Side-chain substitutions in a minibinder designed against ribosome-binding factor A

The starting design was a helical minibinder of 94 residues, modelled against bacterial ribosome-binding factor A. All structures and binding outcomes described here were computed, not measured.

Target sequence: MPRRERVAEAIKKEVSLIIHDELKDPRIGFVTITRVELSPDLRNAKIYYSVLGKEESHKKTKLVLDSALGYVRSLVAQRLNMRFATELMFHEDRSTEYSVHIEEIINEIKEQHGDK

Starting binder sequence: DELDRELERFLSRLSPETRREARDVATALFARVDRDEDRWIVLTYLRAAYAFFGPDSDPAARRRRIRELRRDGDQEEAARFLESLAELAEALAQ

Backbone model:
Amino acid sequence: MPRRERVAEAIKKEVSLIIHDELKDPRIGFVTITRVELSPDLRNAKIYYSVLGKEESHKKTKLVLDSALGYVRSLVAQRLNMRFATELMFHEDRSTEYSVHIEEIINEIKEQHGDK
Amino acid sequence: DELDRELERFLSRLSPETRREARDVATALFARVDRDEDRWIVLTYLRAAYAFFGPDSDPAARRRRIRELRRDGDQEEAARFLESLAELAEALAQ
């Protein structure tokens, strides 16, 4: 496994945990970290996130994540024990089609268990 | 194999009651998804959902939190998804 991919996956996991466990801003909606693009020198990372909800929820989440960027960067550097703090940037991923697919699967399973 | 390790890591963060439930939910969803790439996406959504639900498996608390989410008016899609998942979890507990 290339080092860049391992670090990118580690960043993805830590950012997900921080968003769900450490940020205490009620404006943050239902957010999922979908991927991380890490530069070859490991110094810059684009954190792609998806929001389930209407446009207002997307706007609120963006504001919270952008304002929390420094805090998130600090925690990631600390928890990954890196010699430097990777610069992070949040990028919205407006691809929500798979969440609809997951809902369809959920409903099919529920129908088989008679909970319609 | 790497998916299995990450699933176990996710489950280990949950209370014993919630862990059994979440494992059943993940198993049911993974059985309906053929590609490993898609199973990774499912795991991502499960992590987010159970973070929202909290560490316990109390259905009443989940319904309360979903109801509060809906008060914002622009969270209906998220609330619907979370509600469907919570109902699946309850159905599988039967």

The binder's third and fifth helices met a largely hydrophobic surface, with binder Y45, A48, A49, A78, F81 and L82 gathered around target F30. The second and fifth helices lay along the target helix bearing I102, I105, I106 and I109. At the margins, the first helix formed salt bridges with target K13 and D21, and the binder loop at D74 met target K54. Each step was made on, and compared with, the best design so far, termed the parent. Substitutions always refer to the binder.

1. For the R13→F/R32→V variant, binding was predicted to deteriorate. In the parent, R13 on the first helix formed a salt bridge with target D21, while R32 on the second lay against target I105 and I109 and hydrogen-bonded to Q112. Neither hydrophobic replacement could supply those polar interactions. The variant could not be placed reliably on the target, and the parent was kept.

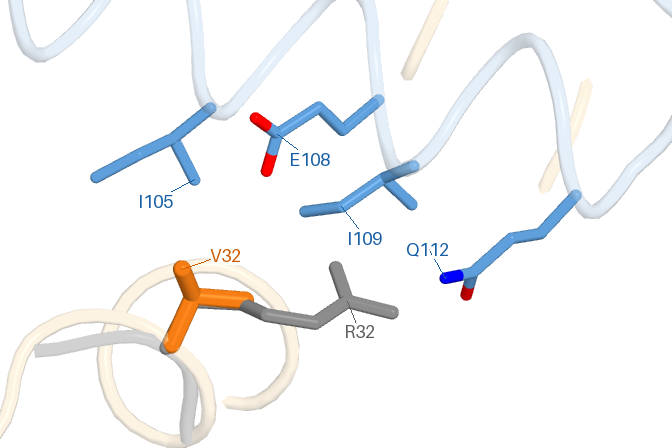
R32→V, with the variant laid onto the parent's pose near target I105, E108, I109 and Q112; in the close-ups, old side chains are gray, new ones orange and target residues blue. Each close-up shows one of several predicted models, with close polar atoms joined by dashes; the text counts only contacts that most of the models share.

2. T44→D, on the third helix, came out ahead of the parent in the prediction. Both threonine and aspartate rested against target T32, so the local contacts did not explain the gain. Elsewhere, binder E77 acquired a salt bridge to target K54 and binder S84 reached target I106, while binder D74 lost a hydrogen bond, suggesting a small adjustment of the pose. D44 was carried forward.

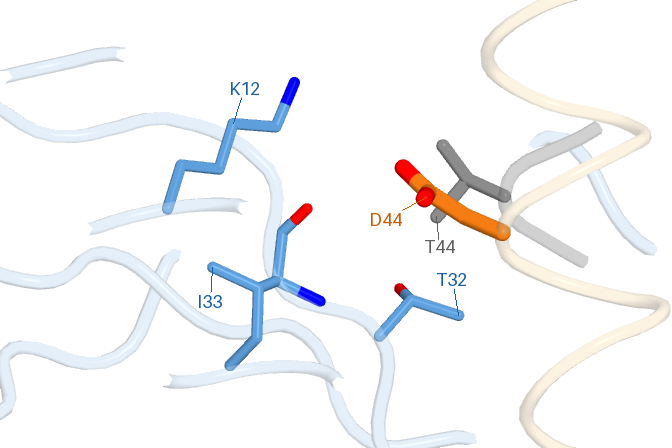
T44→D, shown with target K12, T32 and I33.

3. The R9→H/F81→S mutant was classed as strongly affinity-reducing by computation. F81, on the fifth helix, had nestled among target F30, L52, S99, I102 and E103, whereas serine only grazed L52 and I106. On the first helix, histidine gave up the salt bridge between R9 and target E14. Removing a large ring from the hydrophobic centre was the likelier cause, although the substitutions were not separated. Both were discarded.

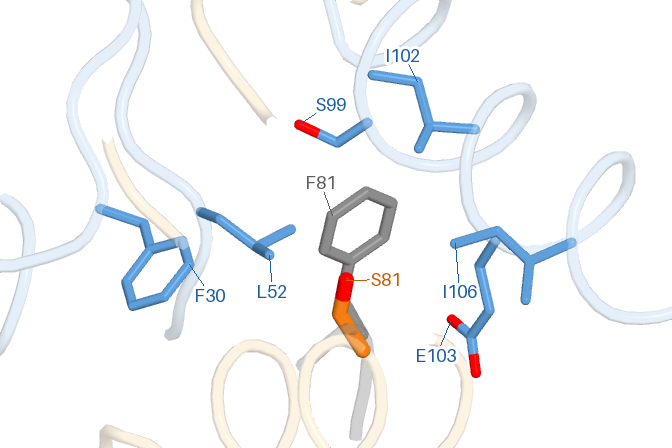
F81→S, shown with target F30, L52, S99, I102, E103 and I106.

4. With R13→Q/A48→R, predicted binding deteriorated sharply. Neutral glutamine lost the salt bridges from R13 to target D21 and E22 and found no lasting partner. On the third helix, R48 kept the alanine's contacts with target H20 and F30, reached T32, and added hydrogen bonds to H20 and the V31 backbone. These additions did not rescue the variant. Lost charge pairing or a bulky cation crowded beside target F30 could each have been responsible, and the parent stood.

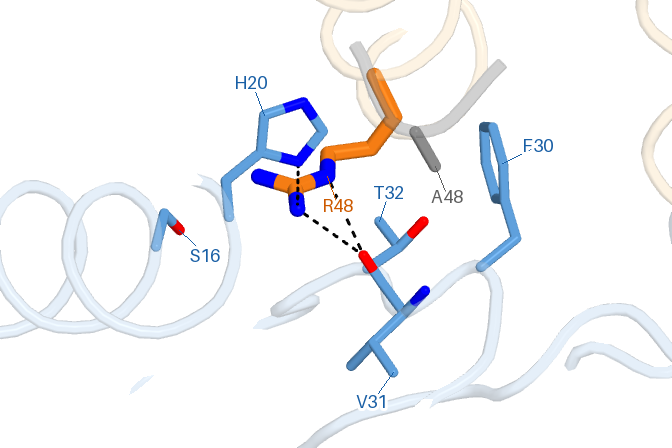
A48→R, shown with target S16, H20, F30, V31 and T32.

5. V33→Y/S84→K was predicted to outperform the parent. In the loop after the second helix, valine had scarcely reached target Y98 and I105; tyrosine packed against target H101 and hydrogen-bonded to it. On the fifth helix, lysine retained the serine's contact with target I106 and added packing on E103 and a hydrogen bond to N107. Both longer side chains appeared to bridge gaps to the same target helix. Neither could be credited alone, and both were carried forward.

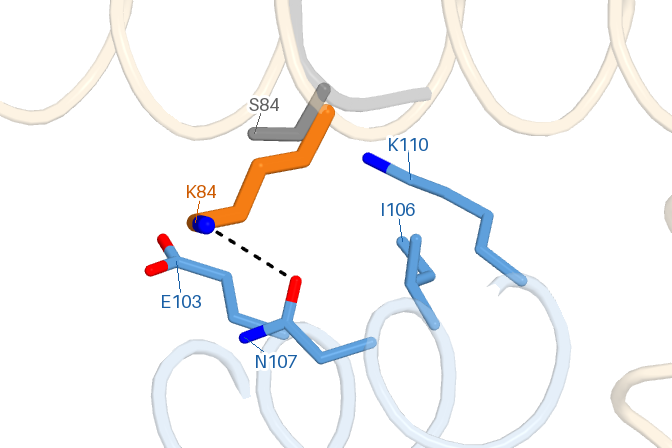
S84→K, shown with target E103, I106, N107 and K110.

6. Computation classed A49→V as affinity-reducing. This third-helix position touched target F30 before and after, so the added bulk won no new partner. Meanwhile, binder L88 lost contact with target K110, and binder K84 came close to that like charge. A branched side chain may have fitted poorly against F30 and shifted the binder. Alanine was retained.

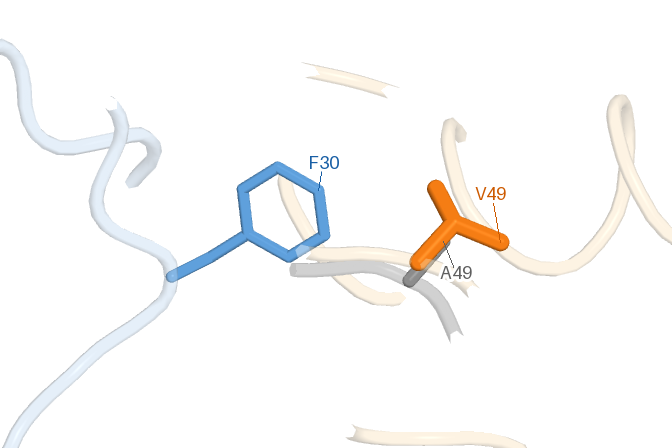
A49→V, shown with target F30.

7. For A51→K/A91→T, binding was expected to improve. On the fifth helix, threonine preserved the alanine's backbone hydrogen bond to target H113 and added packing against K110 and H113. On the third, lysine only brushed target I19, H20, L23 and I28, where alanine had brushed H20. Binder D44 also gained a hydrogen bond to target H20, although binder R9 lost its salt bridge. The benefit may thus have been partly indirect, and the pair entered the parent together.

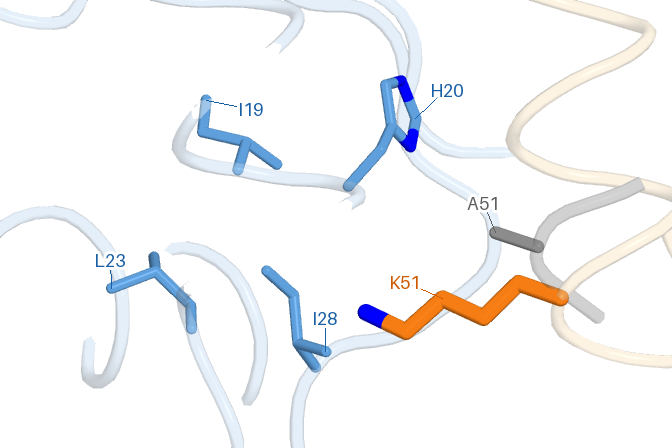
A51→K, shown with target I19, H20, L23 and I28.

8. Y45→H/R62→K finished about level with the parent in the prediction. At the centre of the third helix, histidine kept the tyrosine's contacts with target F30, T32, S99 and I102, losing Y98 but hydrogen-bonding to S99. A smaller aromatic ring therefore seemed an adequate substitute. Position 62, on the fourth helix, had no persistent target contact in either form. The parent was left unchanged.

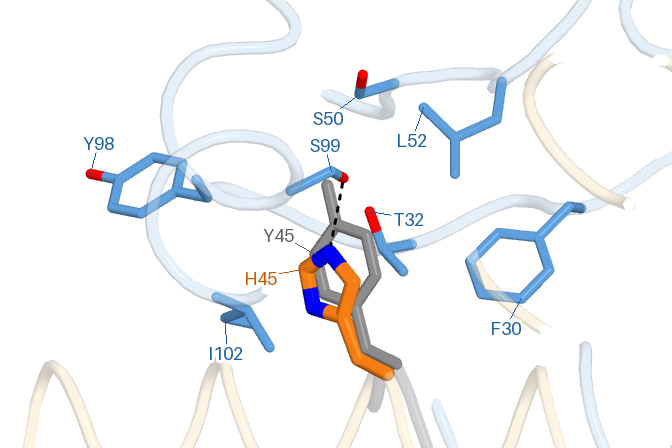
Y45→H, shown with target F30, T32, S50, L52, Y98, S99 and I102.

9. The R13→H/E77→S mutant was computed to be strongly affinity-reducing. It removed the charges behind salt bridges at separate edges of the interface, from binder R13 to target D21 and from binder E77, on the fifth helix, to target K54. No dependable binding pose emerged, and the variant was dropped. Every replacement of R13 had fared badly, which suggested a role for its charge, although each had been accompanied by another substitution.

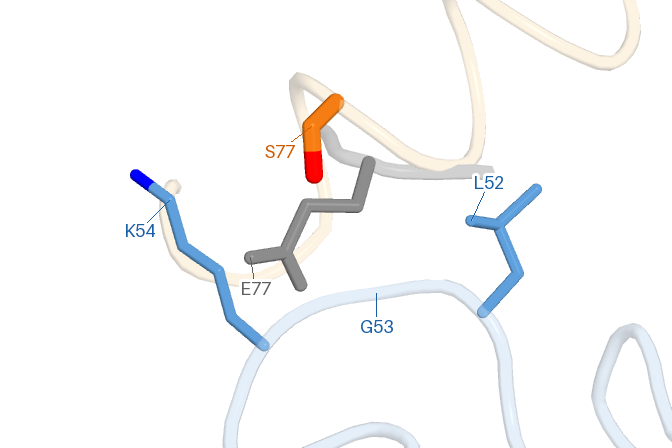
E77→S, shown with target L52, G53 and K54.

10. For V42→A/T91→A, predicted binding persisted essentially unchanged. The alanines barely reached target I102 and H113, against which V42 on the third helix and T91 on the fifth had respectively packed. Binder Y33 and K84 also lost their hydrogen bonds. New contacts from binder A28 and L29 to target I109 and I102, with a restored salt bridge at binder R9, may have compensated. Neither V42 nor T91 appeared indispensable, but the parent was kept.

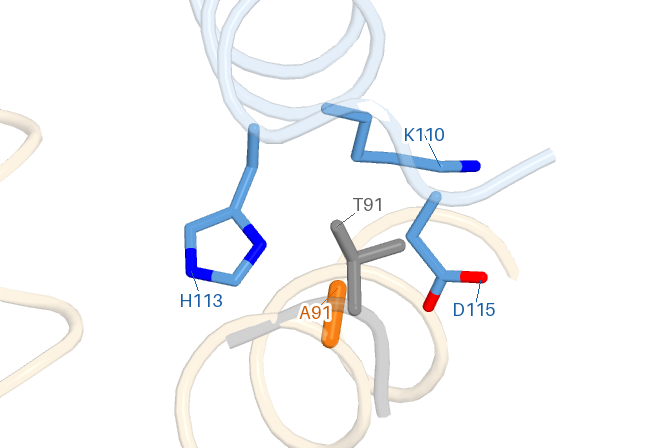
T91→A, shown with target K110, H113 and D115.

11. D38→R fell far behind the parent in the prediction. The aspartate, on the third helix, had only skimmed target Y98, whereas arginine packed against target V100. Binder Y33 switched from target H101 to V100, and binder D44 lost its hydrogen bond to target H20. The longer, oppositely charged side chain apparently rearranged neighbouring interactions, even from a position with little direct contact. D38 remained.

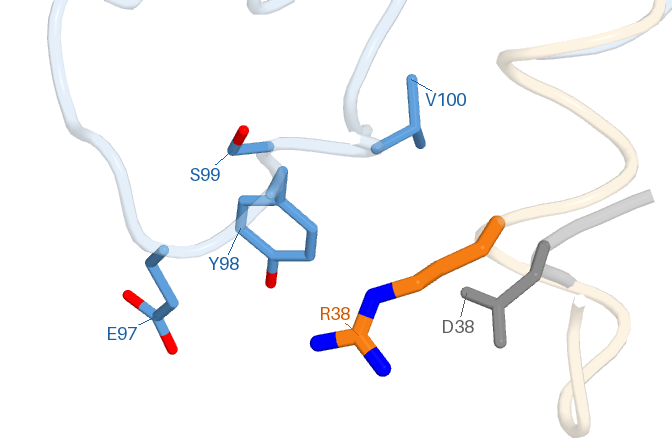
D38→R, shown with target E97, Y98, S99 and V100.

12. Y45→L was classed as strongly affinity-reducing in the model. Leucine kept contact with target T32 and I102 but lost F30, Y98 and S99. Binder A49 also separated from target F30, and binder F52 from target G29. Since histidine had been tolerated here, the position seemed to require a flat ring spanning target F30 and S99, which hydrophobicity alone could not replace. Tyrosine was retained.

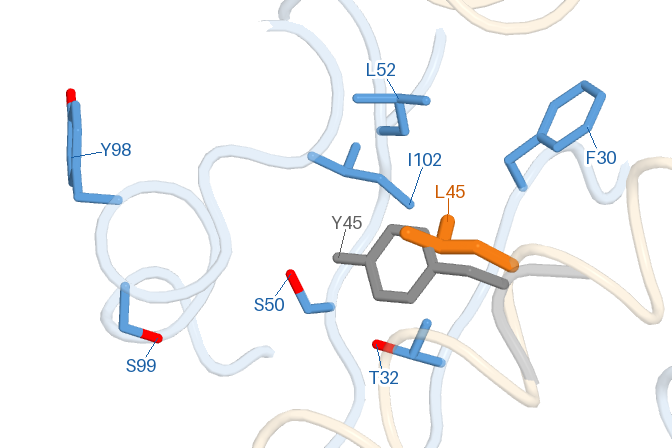
Y45→L, shown with target F30, T32, S50, L52, Y98, S99 and I102.

13. With Y33→T/E77→W, binding was predicted to weaken. Threonine lost the tyrosine's packing and hydrogen bond with target H101 and made only glancing contact with I105. Tryptophan lay against target L52, G53 and K54 but could not form a salt bridge, a role taken up by binder E76. Binder K84 also lost its contacts with target I106 and N107. Either substitution could have contributed, and neither was adopted.

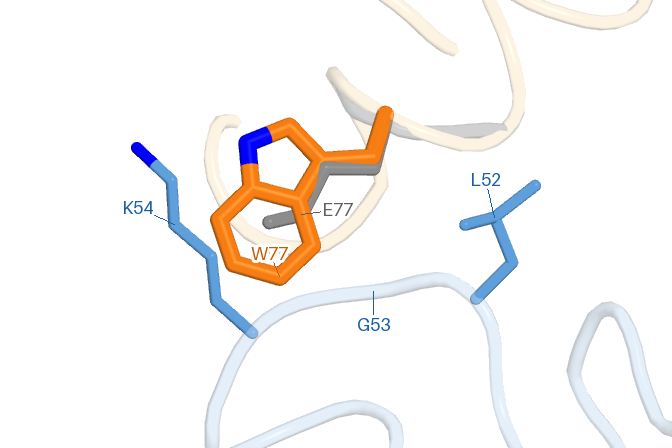
E77→W, shown with target L52, G53 and K54.

14. E2→L/E77→D was predicted to come out roughly even with the parent. Aspartate, though shorter than glutamate, preserved both the salt bridge to target K54 and the packing on L52 and G53. On the first helix, leucine exchanged a salt bridge with target K13 for contact with target E9. Alongside the serine and tryptophan variants, this was consistent with a preference for negative charge at binder position 77. The parent stayed in place.

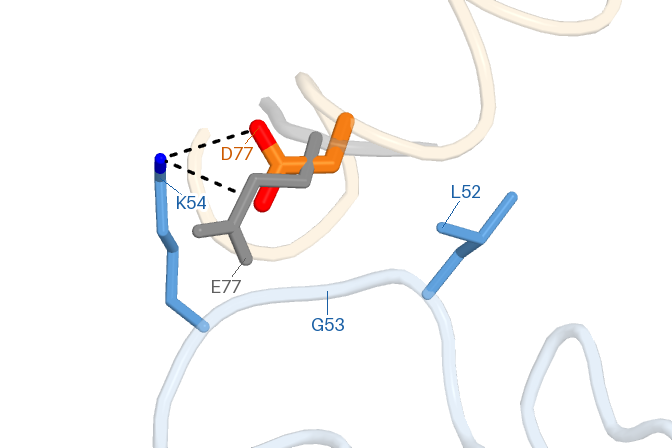
E77→D, shown with target L52, G53 and K54.

15. Computation marked D74→Y as strongly affinity-reducing. In the loop before the fifth helix, D74 had formed a backbone-to-backbone hydrogen bond with target K54 and lain close to E56 and S57. With tyrosine, the model could not settle on a credible complex. The large ring may have obstructed the close approach of the two backbones, and it was rejected.

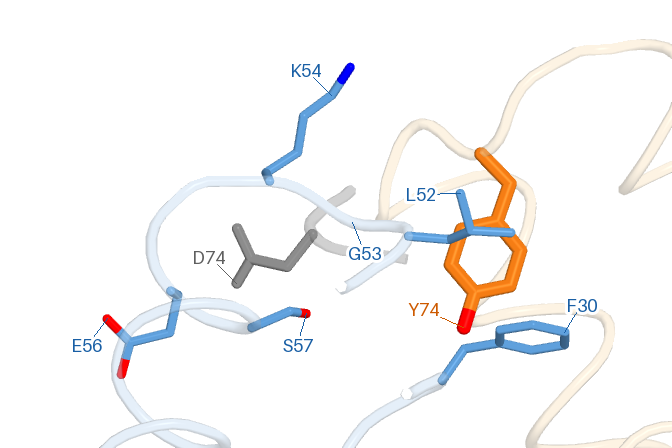
D74→Y, with the variant laid onto the parent's pose near target F30, L52, G53, K54, E56 and S57.

16. For D74→S, binding was expected to remain about the same. Serine maintained the backbone hydrogen bond with target K54 and rested against target E56 and S57. Compared with the tyrosine result, this suggested that compact size mattered more than charge in this binder loop. With no clear gain, D74 was kept.

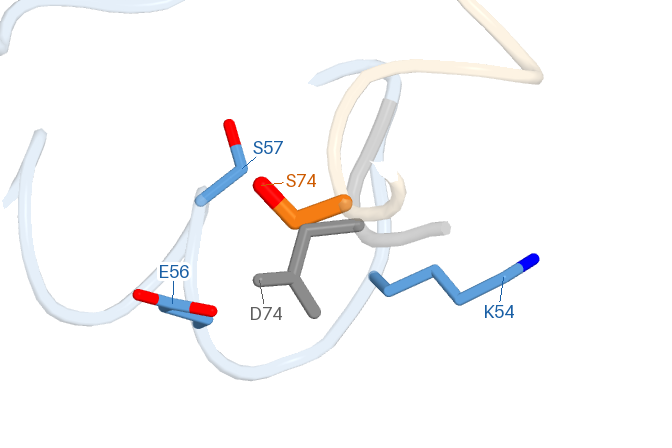
D74→S, shown with target K54, E56 and S57.

The best design overall was the one reached at step 7, carrying V33→Y/T44→D/A51→K/S84→K/A91→T. Its interface was modelled with confidence, and its predicted binding was far better than that of the starting design.

Final binder sequence: DELDRELERFLSRLSPETRREARDVATALFARYDRDEDRWIVLDYLRAAYKFFGPDSDPAARRRRIRELRRDGDQEEAARFLEKLAELAETLAQ

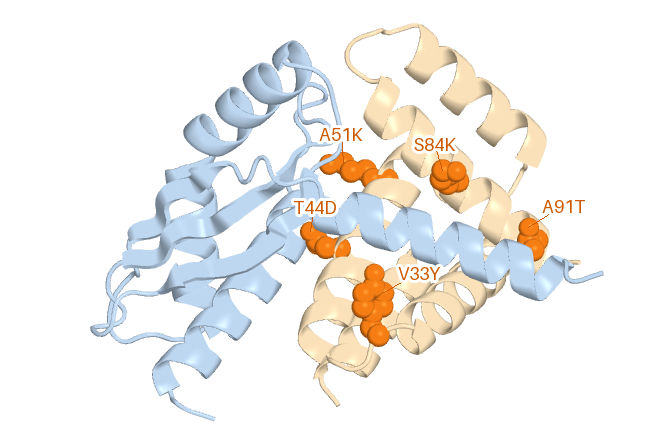
The final complex, with the target in pale blue, the binder in pale orange and side chains that differ from the start as orange spheres.

Taken together, the predictions favored a closely fitted core around target F30 and I102. It was best served by an aromatic ring at binder position 45, either tyrosine or histidine, and by alanine at 49. Paired substitutions also argued, less directly, for keeping binder F81 and A48. Around this core, the favored design placed binder D44 by target S16, H20 and T32, and extended binder Y33 and K84 to target H101 and N107, respectively.

At the edges, the predictions favored a small residue at binder position 74, permitting backbone pairing with target K54. They also leaned towards an acidic residue at binder 77 facing that lysine and an arginine at binder 13 facing target D21, though neither was tested alone. The clearest choices to avoid were leucine at binder 45, valine at 49, tyrosine at 74 and arginine at 38, each of which by itself reduced predicted binding.